# Nanobody substitutions against an Ignavibacteria PIN domain-containing protein

The target is a PIN domain-containing protein from Ignavibacteria.

Target sequence: MGYLLDSNIIIYASKVENEYVREFIKLNSPFVSFVSVIEVMGFNFPKIEEKEFLEDFFQSAIIHLITNETIKKAVLLKQNKKIALGDSIIAATAIENNLTLVTHNTKDFNWIENLSILDPIKEQ

Starting nanobody, numbered sequentially along the chain: QVQLQESGGGLVQAGGSLKLSCTASGLTFSRNTMGWFRQIARKKREFVASIISGGSYINYLDSVKGRFIISRDDAKNTLYLQMNSLKPEDTAVYYCAAIPYGVITKPADKYQYWGQGTQVTVSS

The predicted pose of the binder on its target:
């Protein structure tokens, strides 16, 4: 069983109060999308500790590249419903690689028929 | 050893009702998403209904929505499917399935654990 983190879950993992998210990552060794590197590390961090956590996280993470198949699936998603570019790429990556998307924002994705979704906050 | 065991199948006239049960052992039932699938000979298993861990999210196949009711009793490690207003096209072998965590998912290949199936036959 494989998991793909959305960008917001990666950010949650950097926060002291979200130890459950870090435990999920430790237990399940989830994948990430290349788009999440840009979305997460493109932020100006007020706390150096959070930035350092995220740098270490991405250095050790297994990162899925954006392929021609990813692009084709993302295009189809954007044609079906108004969905943000990053979300379309992350969902397409999960579908392409038969991964369960891990997100707290399940309503943004649950219309996608062949996508499996887990909200890790509800697993506390 | 995880075991799922369905019961409650049988022969019923069109318009009738049946209630299927699935008892589980060897897993933490309350922390699993549970699903019902059905199979007509030589066809792929078809998603019927699912209920995530905690019970807060339920999906149905469109053709059974309003007629079938999925429920779970975590204290008894038992999943249920109340099938009302049965039609001949509901004739199939019905399977109980499970996947760890509260995963919102329909594809059969995502489910890790499977029962042996129970036959439901709806006569006209």
């Amino acid at each position: 069983m494989g998991y793909l983190l959305d960008s917001n879950i990666i950010i949650y993992a950097s926060k002291v109060e979200n130890e459950y998210v870090r435990e999920f990552i430790k237990l399940n060794s989830p994948f990430v999308s290349f788009v999440s590197v840009i979305e997460v590390m493109g932020f100006n961090f007020p706390k150096i500790e959070e930035k350092e956590f995220l740098e270490d996280f991405f250095q050790s993470a297994i990162i899925h590249l954006i392929t021609n198949e990813t692009i084709k699936k993302a295009v189809l998603l954007k044609q079906n419903k108004k969905i943000a570019l990053g979300d379309s790429i992350i969902a397409a990556t999960a579908i392409e690689n038969n991964l369960t998307l891990v997100t707290h924002n399940t309503k943004d994705f649950n219309w996608i028929e062949n996508l499996s979704i887990l909200d890790p906050i509800k697993e506390q | 050893q995880v075991q799922l065991q369905e019961s409650g199948g049988g022969l019923v006239q069109a318009g009738g009702s049946l209630k299927l049960s699935c008892t589980a052992s060897g897993l933490t039932f309350s922390r699993n998403t549970m699903g019902w699938f059905r199979q007509i000979a030589r066809k792929k298993r078809e998603f019927v209904a699912s209920i995530i861990s905690g019970g807060s999210y339920i999906n149905y196949l469109d053709s059974v929505k309003g007629r079938f009711i999925i429920s779970r009793d975590d204290a008894k490690n038992t999943l249920y499917l109340q099938m009302n207003s049965l039609k001949p096209e509901d004739t199939a072998v019905y399977y109980c399935a499970a996947i760890p965590y509260g995963v919102i998912t329909k594809p059969a290949d995502k489910y890790q654990y499977w029962g042996q199936g129970t036959q439901v036959t709806v006569s006209s």

All structures and binding outcomes here are computed rather than measured.

## Round 1: S53K and I99V

The binder is changed by S53K in CDR2 and I99V in CDR3, and predicted binding improves on the starting design. S53 only grazes target E123, whereas the longer, positively charged lysine packs against it, forms a salt bridge with it and hydrogen-bonds to the backbone of target K122. V99 gives up most of the packing that I99 has with target M1. Elsewhere, binder D109 gains a hydrogen bond to target N98, and binder K110 settles against target M1. The new charge pair is a plausible cause, though neither substitution is tested alone. This variant becomes the reference, the design to beat.

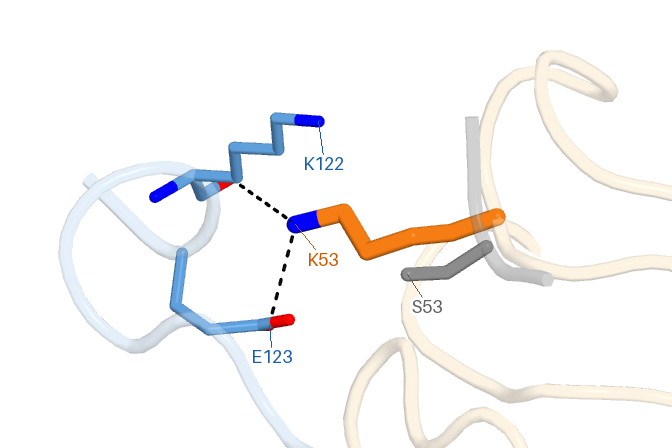
S53K beside target K122 and E123, with the old side chain gray, the new one orange and target residues blue. Only one of the repeated predictions is pictured each time, with dashes for its possible hydrogen bonds; some don't hold up in repeat predictions, and the text doesn't count them.

## Round 2: P107Q

The P107Q variant is set against the reference, and its predicted binding is superior. In CDR3, proline makes only glancing contact with target S116, while glutamine hydrogen-bonds to it. A flexible amide probably suits this polar strand residue better than a ring with no donor. Q107 is carried forward.

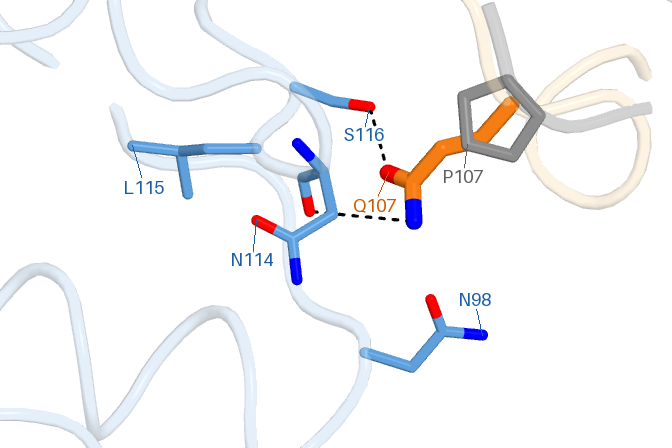
P107Q with target N98, N114, L115 and S116.

## Round 3: K53S and Q107S

Two substitutions are made, K53S and Q107S, and the predicted outcome is a decline in binding. S53 loses the salt bridge to target E123 and the hydrogen bond to target K122. S107 loses the bond to target S116 and finds no lasting partner. Serine seems too short at both sites, although the cost cannot be divided between them. The reference stays.

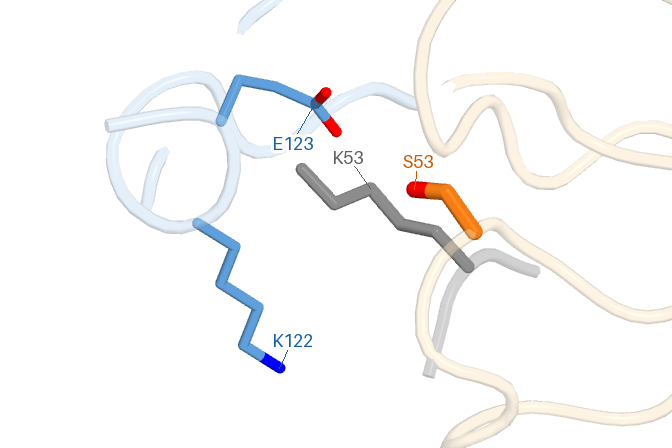
K53S with target K122 and E123.

## Round 4: I104Y and K110F

The variant with I104Y and K110F, both in CDR3, is predicted to be a far weaker binder than the reference. In the reference, binder I104 pairs backbone to backbone with target I117, while binder K110 hydrogen-bonds to target N98 and lies against target M1, N98 and S116. The variant docks differently: Y104 pairs with the backbone of target I63 and rests on target I63 and L65, and F110 meets target I62. The aromatic rings may fit the original site poorly, or prefer this hydrophobic patch. Neither is kept.

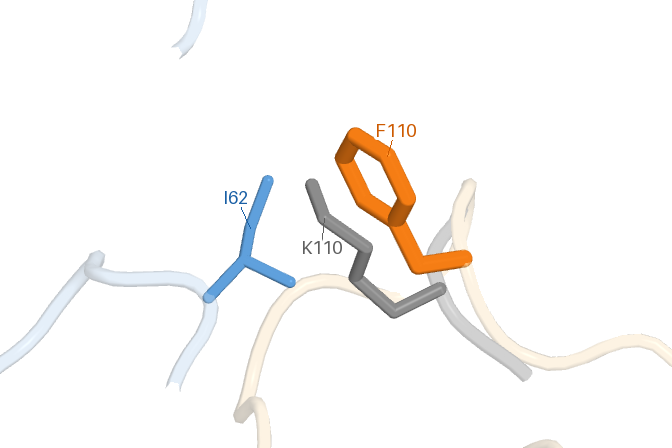
K110F with target I62, the old binder laid onto the new pose.

## Round 5: Y101G

With Y101G in place, the binder is expected to hold the target far more loosely. This CDR3 tyrosine nestles against target Y3, F24, N28, L118 and E123 and hydrogen-bonds to N28. With glycine, the binder cannot be placed reliably at all, which suggests that the ring anchors it against these helix and strand residues. Y101 stays.

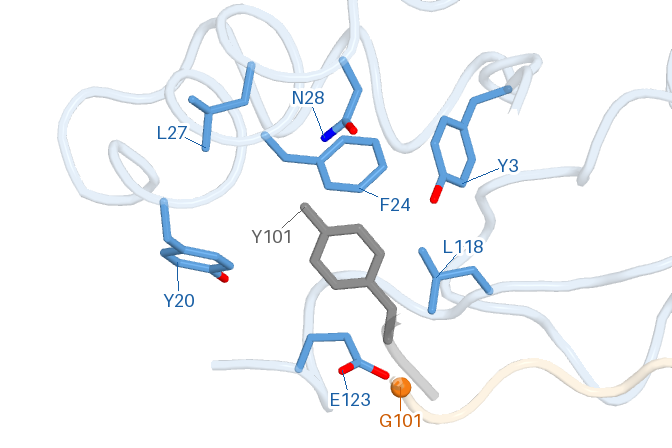
Y101G among target residues including Y3, F24, N28, L118 and E123.

## Round 6: Y101K

The binder is changed by Y101K, and a large impairment of predicted binding follows. Of the tyrosine's partners, lysine retains only target Y3. Binder K53 loses its bonds to target K122 and E123, and binder G102 loses its backbone hydrogen bond to E123. New packing between binder K106 and target E113 does not compensate. A flexible, charged chain appears a poor stand-in for a broad ring, and the reference is unchanged.

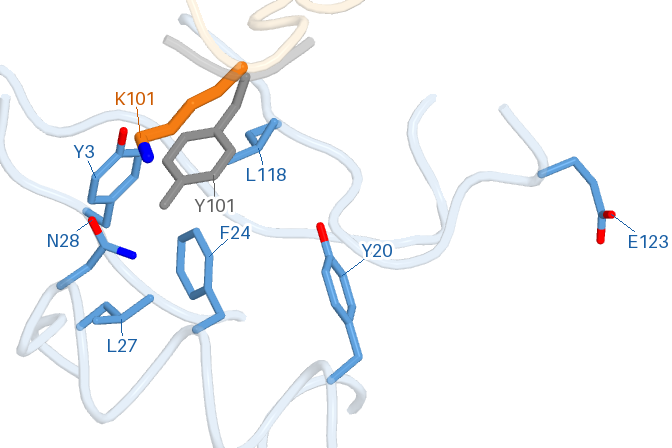
Y101K among target residues including Y3, F24, N28, L118 and E123.

## Round 7: Y57M

Set against the reference, the Y57M variant is far inferior in modelled binding. Tyrosine and methionine at this CDR2 position both merely brush target N110, and the only loss elsewhere is the hydrogen bond from binder K53 to the backbone of target K122. The contacts do not explain so large a drop. Y57 is retained.

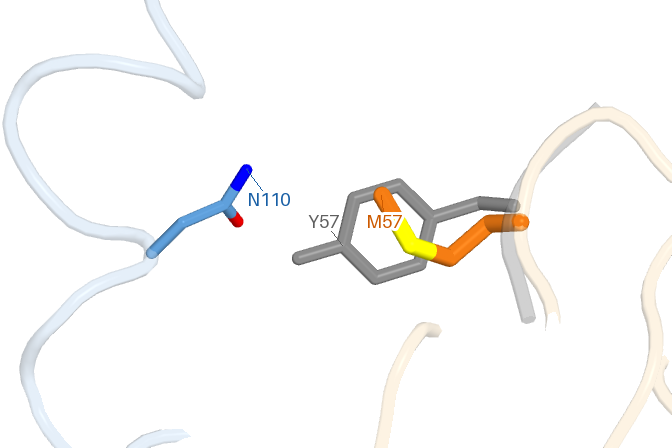
Y57M with target N110.

## Round 8: G102S

A single substitution is made, G102S, and the computed outcome is a steep decline in binding. In CDR3, the G102 backbone hydrogen-bonds to target E123, whereas the serine variant has no dependable bound arrangement. The loop may need a backbone shape that favors glycine, or may lack room for a side chain. G102 stays.

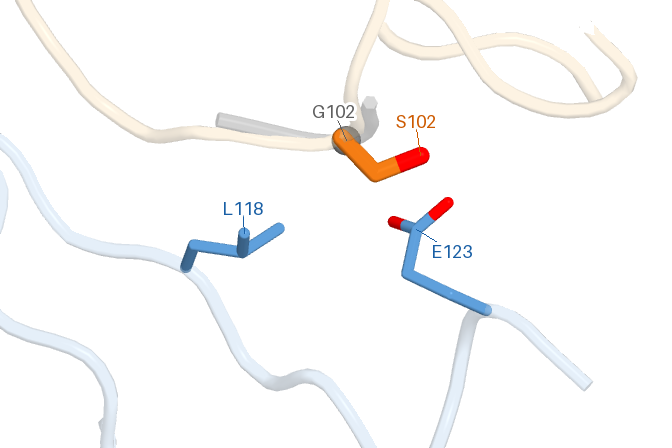
G102S with target L118 and E123, the variant laid onto the earlier design's pose.

## Round 9: Y101T and D109A

The variant with Y101T and D109A is predicted to bind far more weakly than the reference. It removes both the aromatic ring at 101 and the CDR3 carboxylate that hydrogen-bonds to target N98, and no trustworthy complex emerges. Earlier rounds suggest that losing the tyrosine would be enough, so the importance of D109 remains open. Both substitutions are dropped.

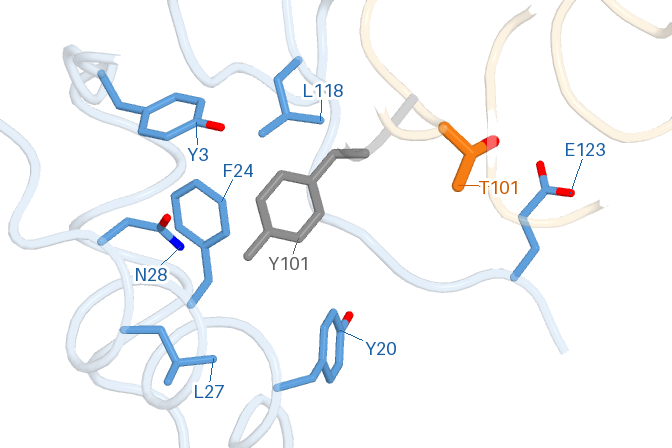
Y101T among target residues including Y3, F24, N28, L118 and E123.

## Round 10: I52T and Y111F

Once I52T and Y111F are introduced, the binder is expected to bind more tightly. Neither position 52 in CDR2 nor position 111 in CDR3 touches the target consistently, before or after, so their contacts offer no explanation. An indirect effect on loop shape is possible, from either or both. The pair enters the reference.

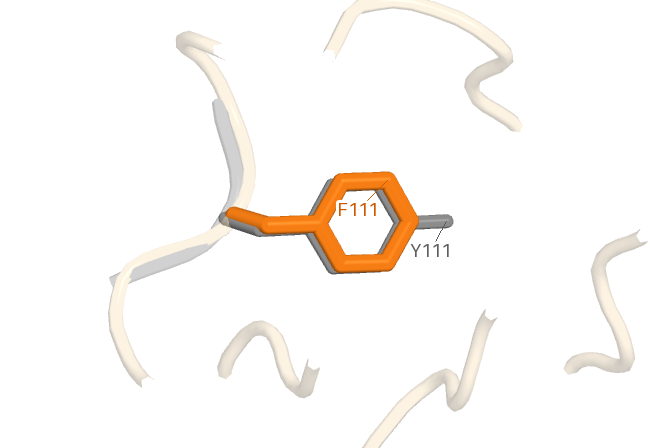
Y111F, with no target residue near enough to be drawn.

## Round 11: Q107N

The binder is changed by Q107N, and predicted binding is impaired. In the current reference, Q107 hydrogen-bonds to target S116 and to the backbone of target N114. Asparagine bonds to target N98 instead, while binder D109 loses its own bond to that residue. The amide is the same but the chain is one methylene shorter, so reach probably matters. Q107 is kept.

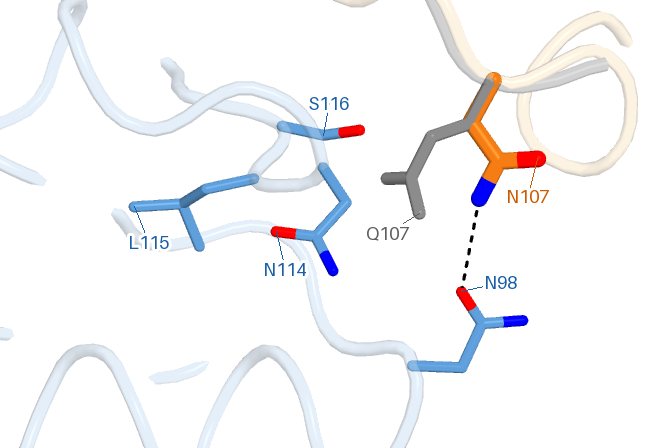
Q107N with target N98, N114, L115 and S116.

## Round 12: Y57P and V99A

The variant with Y57P and V99A is compared with the reference, and its computed binding is far inferior. Y57 now hydrogen-bonds to target N110 in the reference, and proline loses that contact. Position 99 has no stable target partner as either residue.

Binder Y101 also comes away from target Y3 and F24, and binder K53 loses its bond to target K122. New hydrogen bonds, between the backbones of binder G102 and target D119 and from binder Q107 to target N98, do not make up the difference. Proline may distort CDR2, but V99A could contribute too. Neither is carried forward.

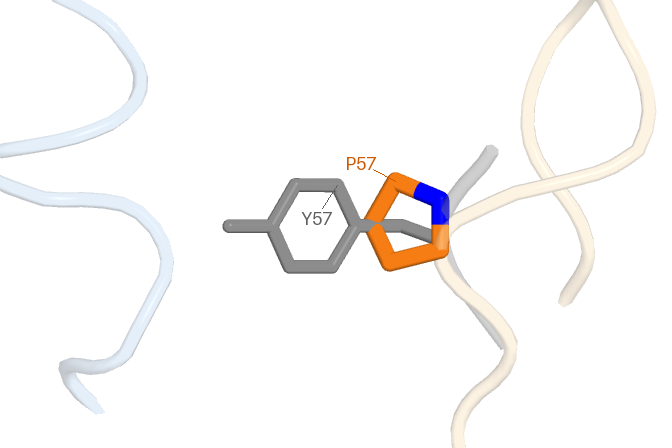
Y57P, the old binder laid onto the new pose, with no target residue near enough to be drawn.

## Round 13: Y101V and G102L

Adjacent substitutions are made, Y101V and G102L, and the result is a large decline in predicted binding. Valine reaches only target L118. Leucine keeps the backbone bond to target E123 and adds packing against target K122, but binder K53 loses its bonds to both, and binder V103 parts from target L118. Aliphatic bulk spread over these neighbors apparently cannot replace the tyrosine and glycine. The reference stands.

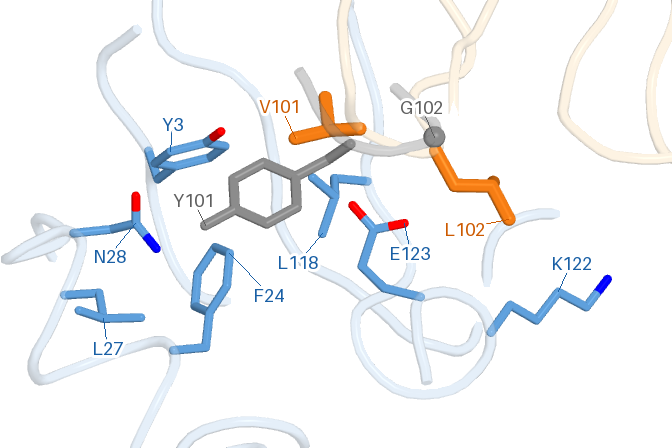
Y101V and G102L among target residues including Y3, F24, L118, K122 and E123.

## Round 14: I104E

The I104E variant is modelled as a weaker binder than the reference. Both residues make the same backbone pairing with target I117, so the contacts leave the difference unexplained. One possibility is that a carboxylate is costly to shield from water beside the target strand, or suits an extended backbone less well than isoleucine. I104 stays.

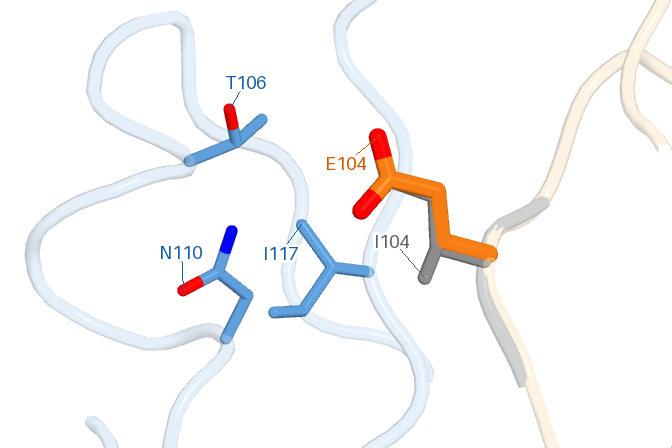
I104E with target T106, N110 and I117.

## Round 15: Y57T and Y101E

With Y57T and Y101E in place, the binder is predicted to bind far more loosely. T57 loses the hydrogen bond to target N110, and E101 keeps just a faint contact with target L118. Binder K53 loses its bonds to target K122 and E123, and binder G102 trades its bond to E123 for one to the backbone of target D119. A negative charge probably suits the largely hydrophobic site around position 101 poorly, though either substitution could be costly. Both are discarded.

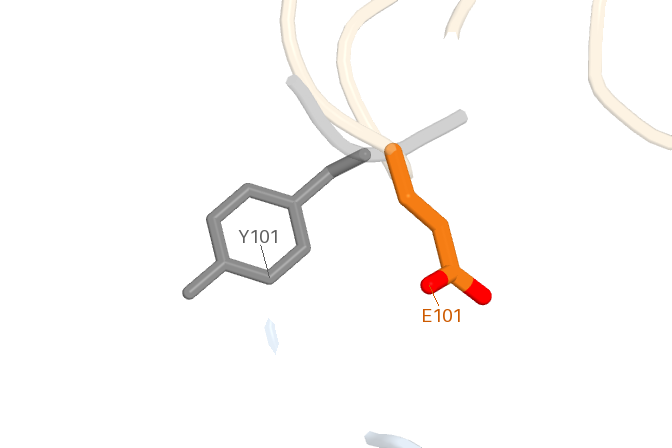
Y101E, the old binder laid onto the new pose, with no target residue near enough to be drawn.

## Final design: I52T, S53K, I99V, P107Q and Y111F

The best design overall is the reference established in round 10. Its predicted binding is far better than that of the starting nanobody, and its interface is modelled with confidence.

Final sequence: QVQLQESGGGLVQAGGSLKLSCTASGLTFSRNTMGWFRQIARKKREFVASITKGGSYINYLDSVKGRFIISRDDAKNTLYLQMNSLKPEDTAVYYCAAVPYGVITKQADKFQYWGQGTQVTVSS

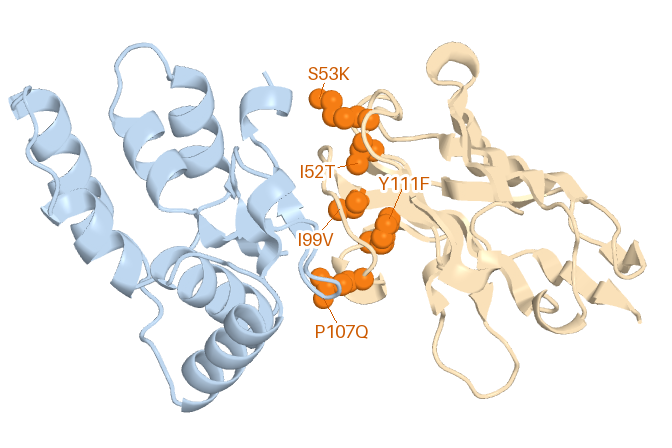
The final complex, with the target pale blue, the binder pale orange and side chains that differ from the start as orange spheres.

## What this target wants from a binder

The predictions favor an interface led by CDR3, with tyrosine at binder position 101 against target Y3, F24, N28, L118 and E123, glycine at 102, and hydrophobic V103 on target L118. Every variant with a small, branched or charged replacement for Y101 fares far worse, while other aromatics are untested.

Further along the loop, the favored design pairs the backbone of I104 with target I117 and then turns polar. Binder T105 hydrogen-bonds to target S116, binder K106 forms a salt bridge with target E113, and binder D109 and K110 hydrogen-bond to target N98. At 107, the predictions prefer glutamine, an amide long enough to reach target S116 and N114. In CDR2, they favor lysine at 53, facing target K122 and E123, and tyrosine at 57, near target N110. Binder T52 and F111 are favored as a pair, without steady target contact.

The predictions argue against replacing Y57, Y101 or G102, shortening Q107, placing an acid at 104, or putting aromatics at 104 and 110 together.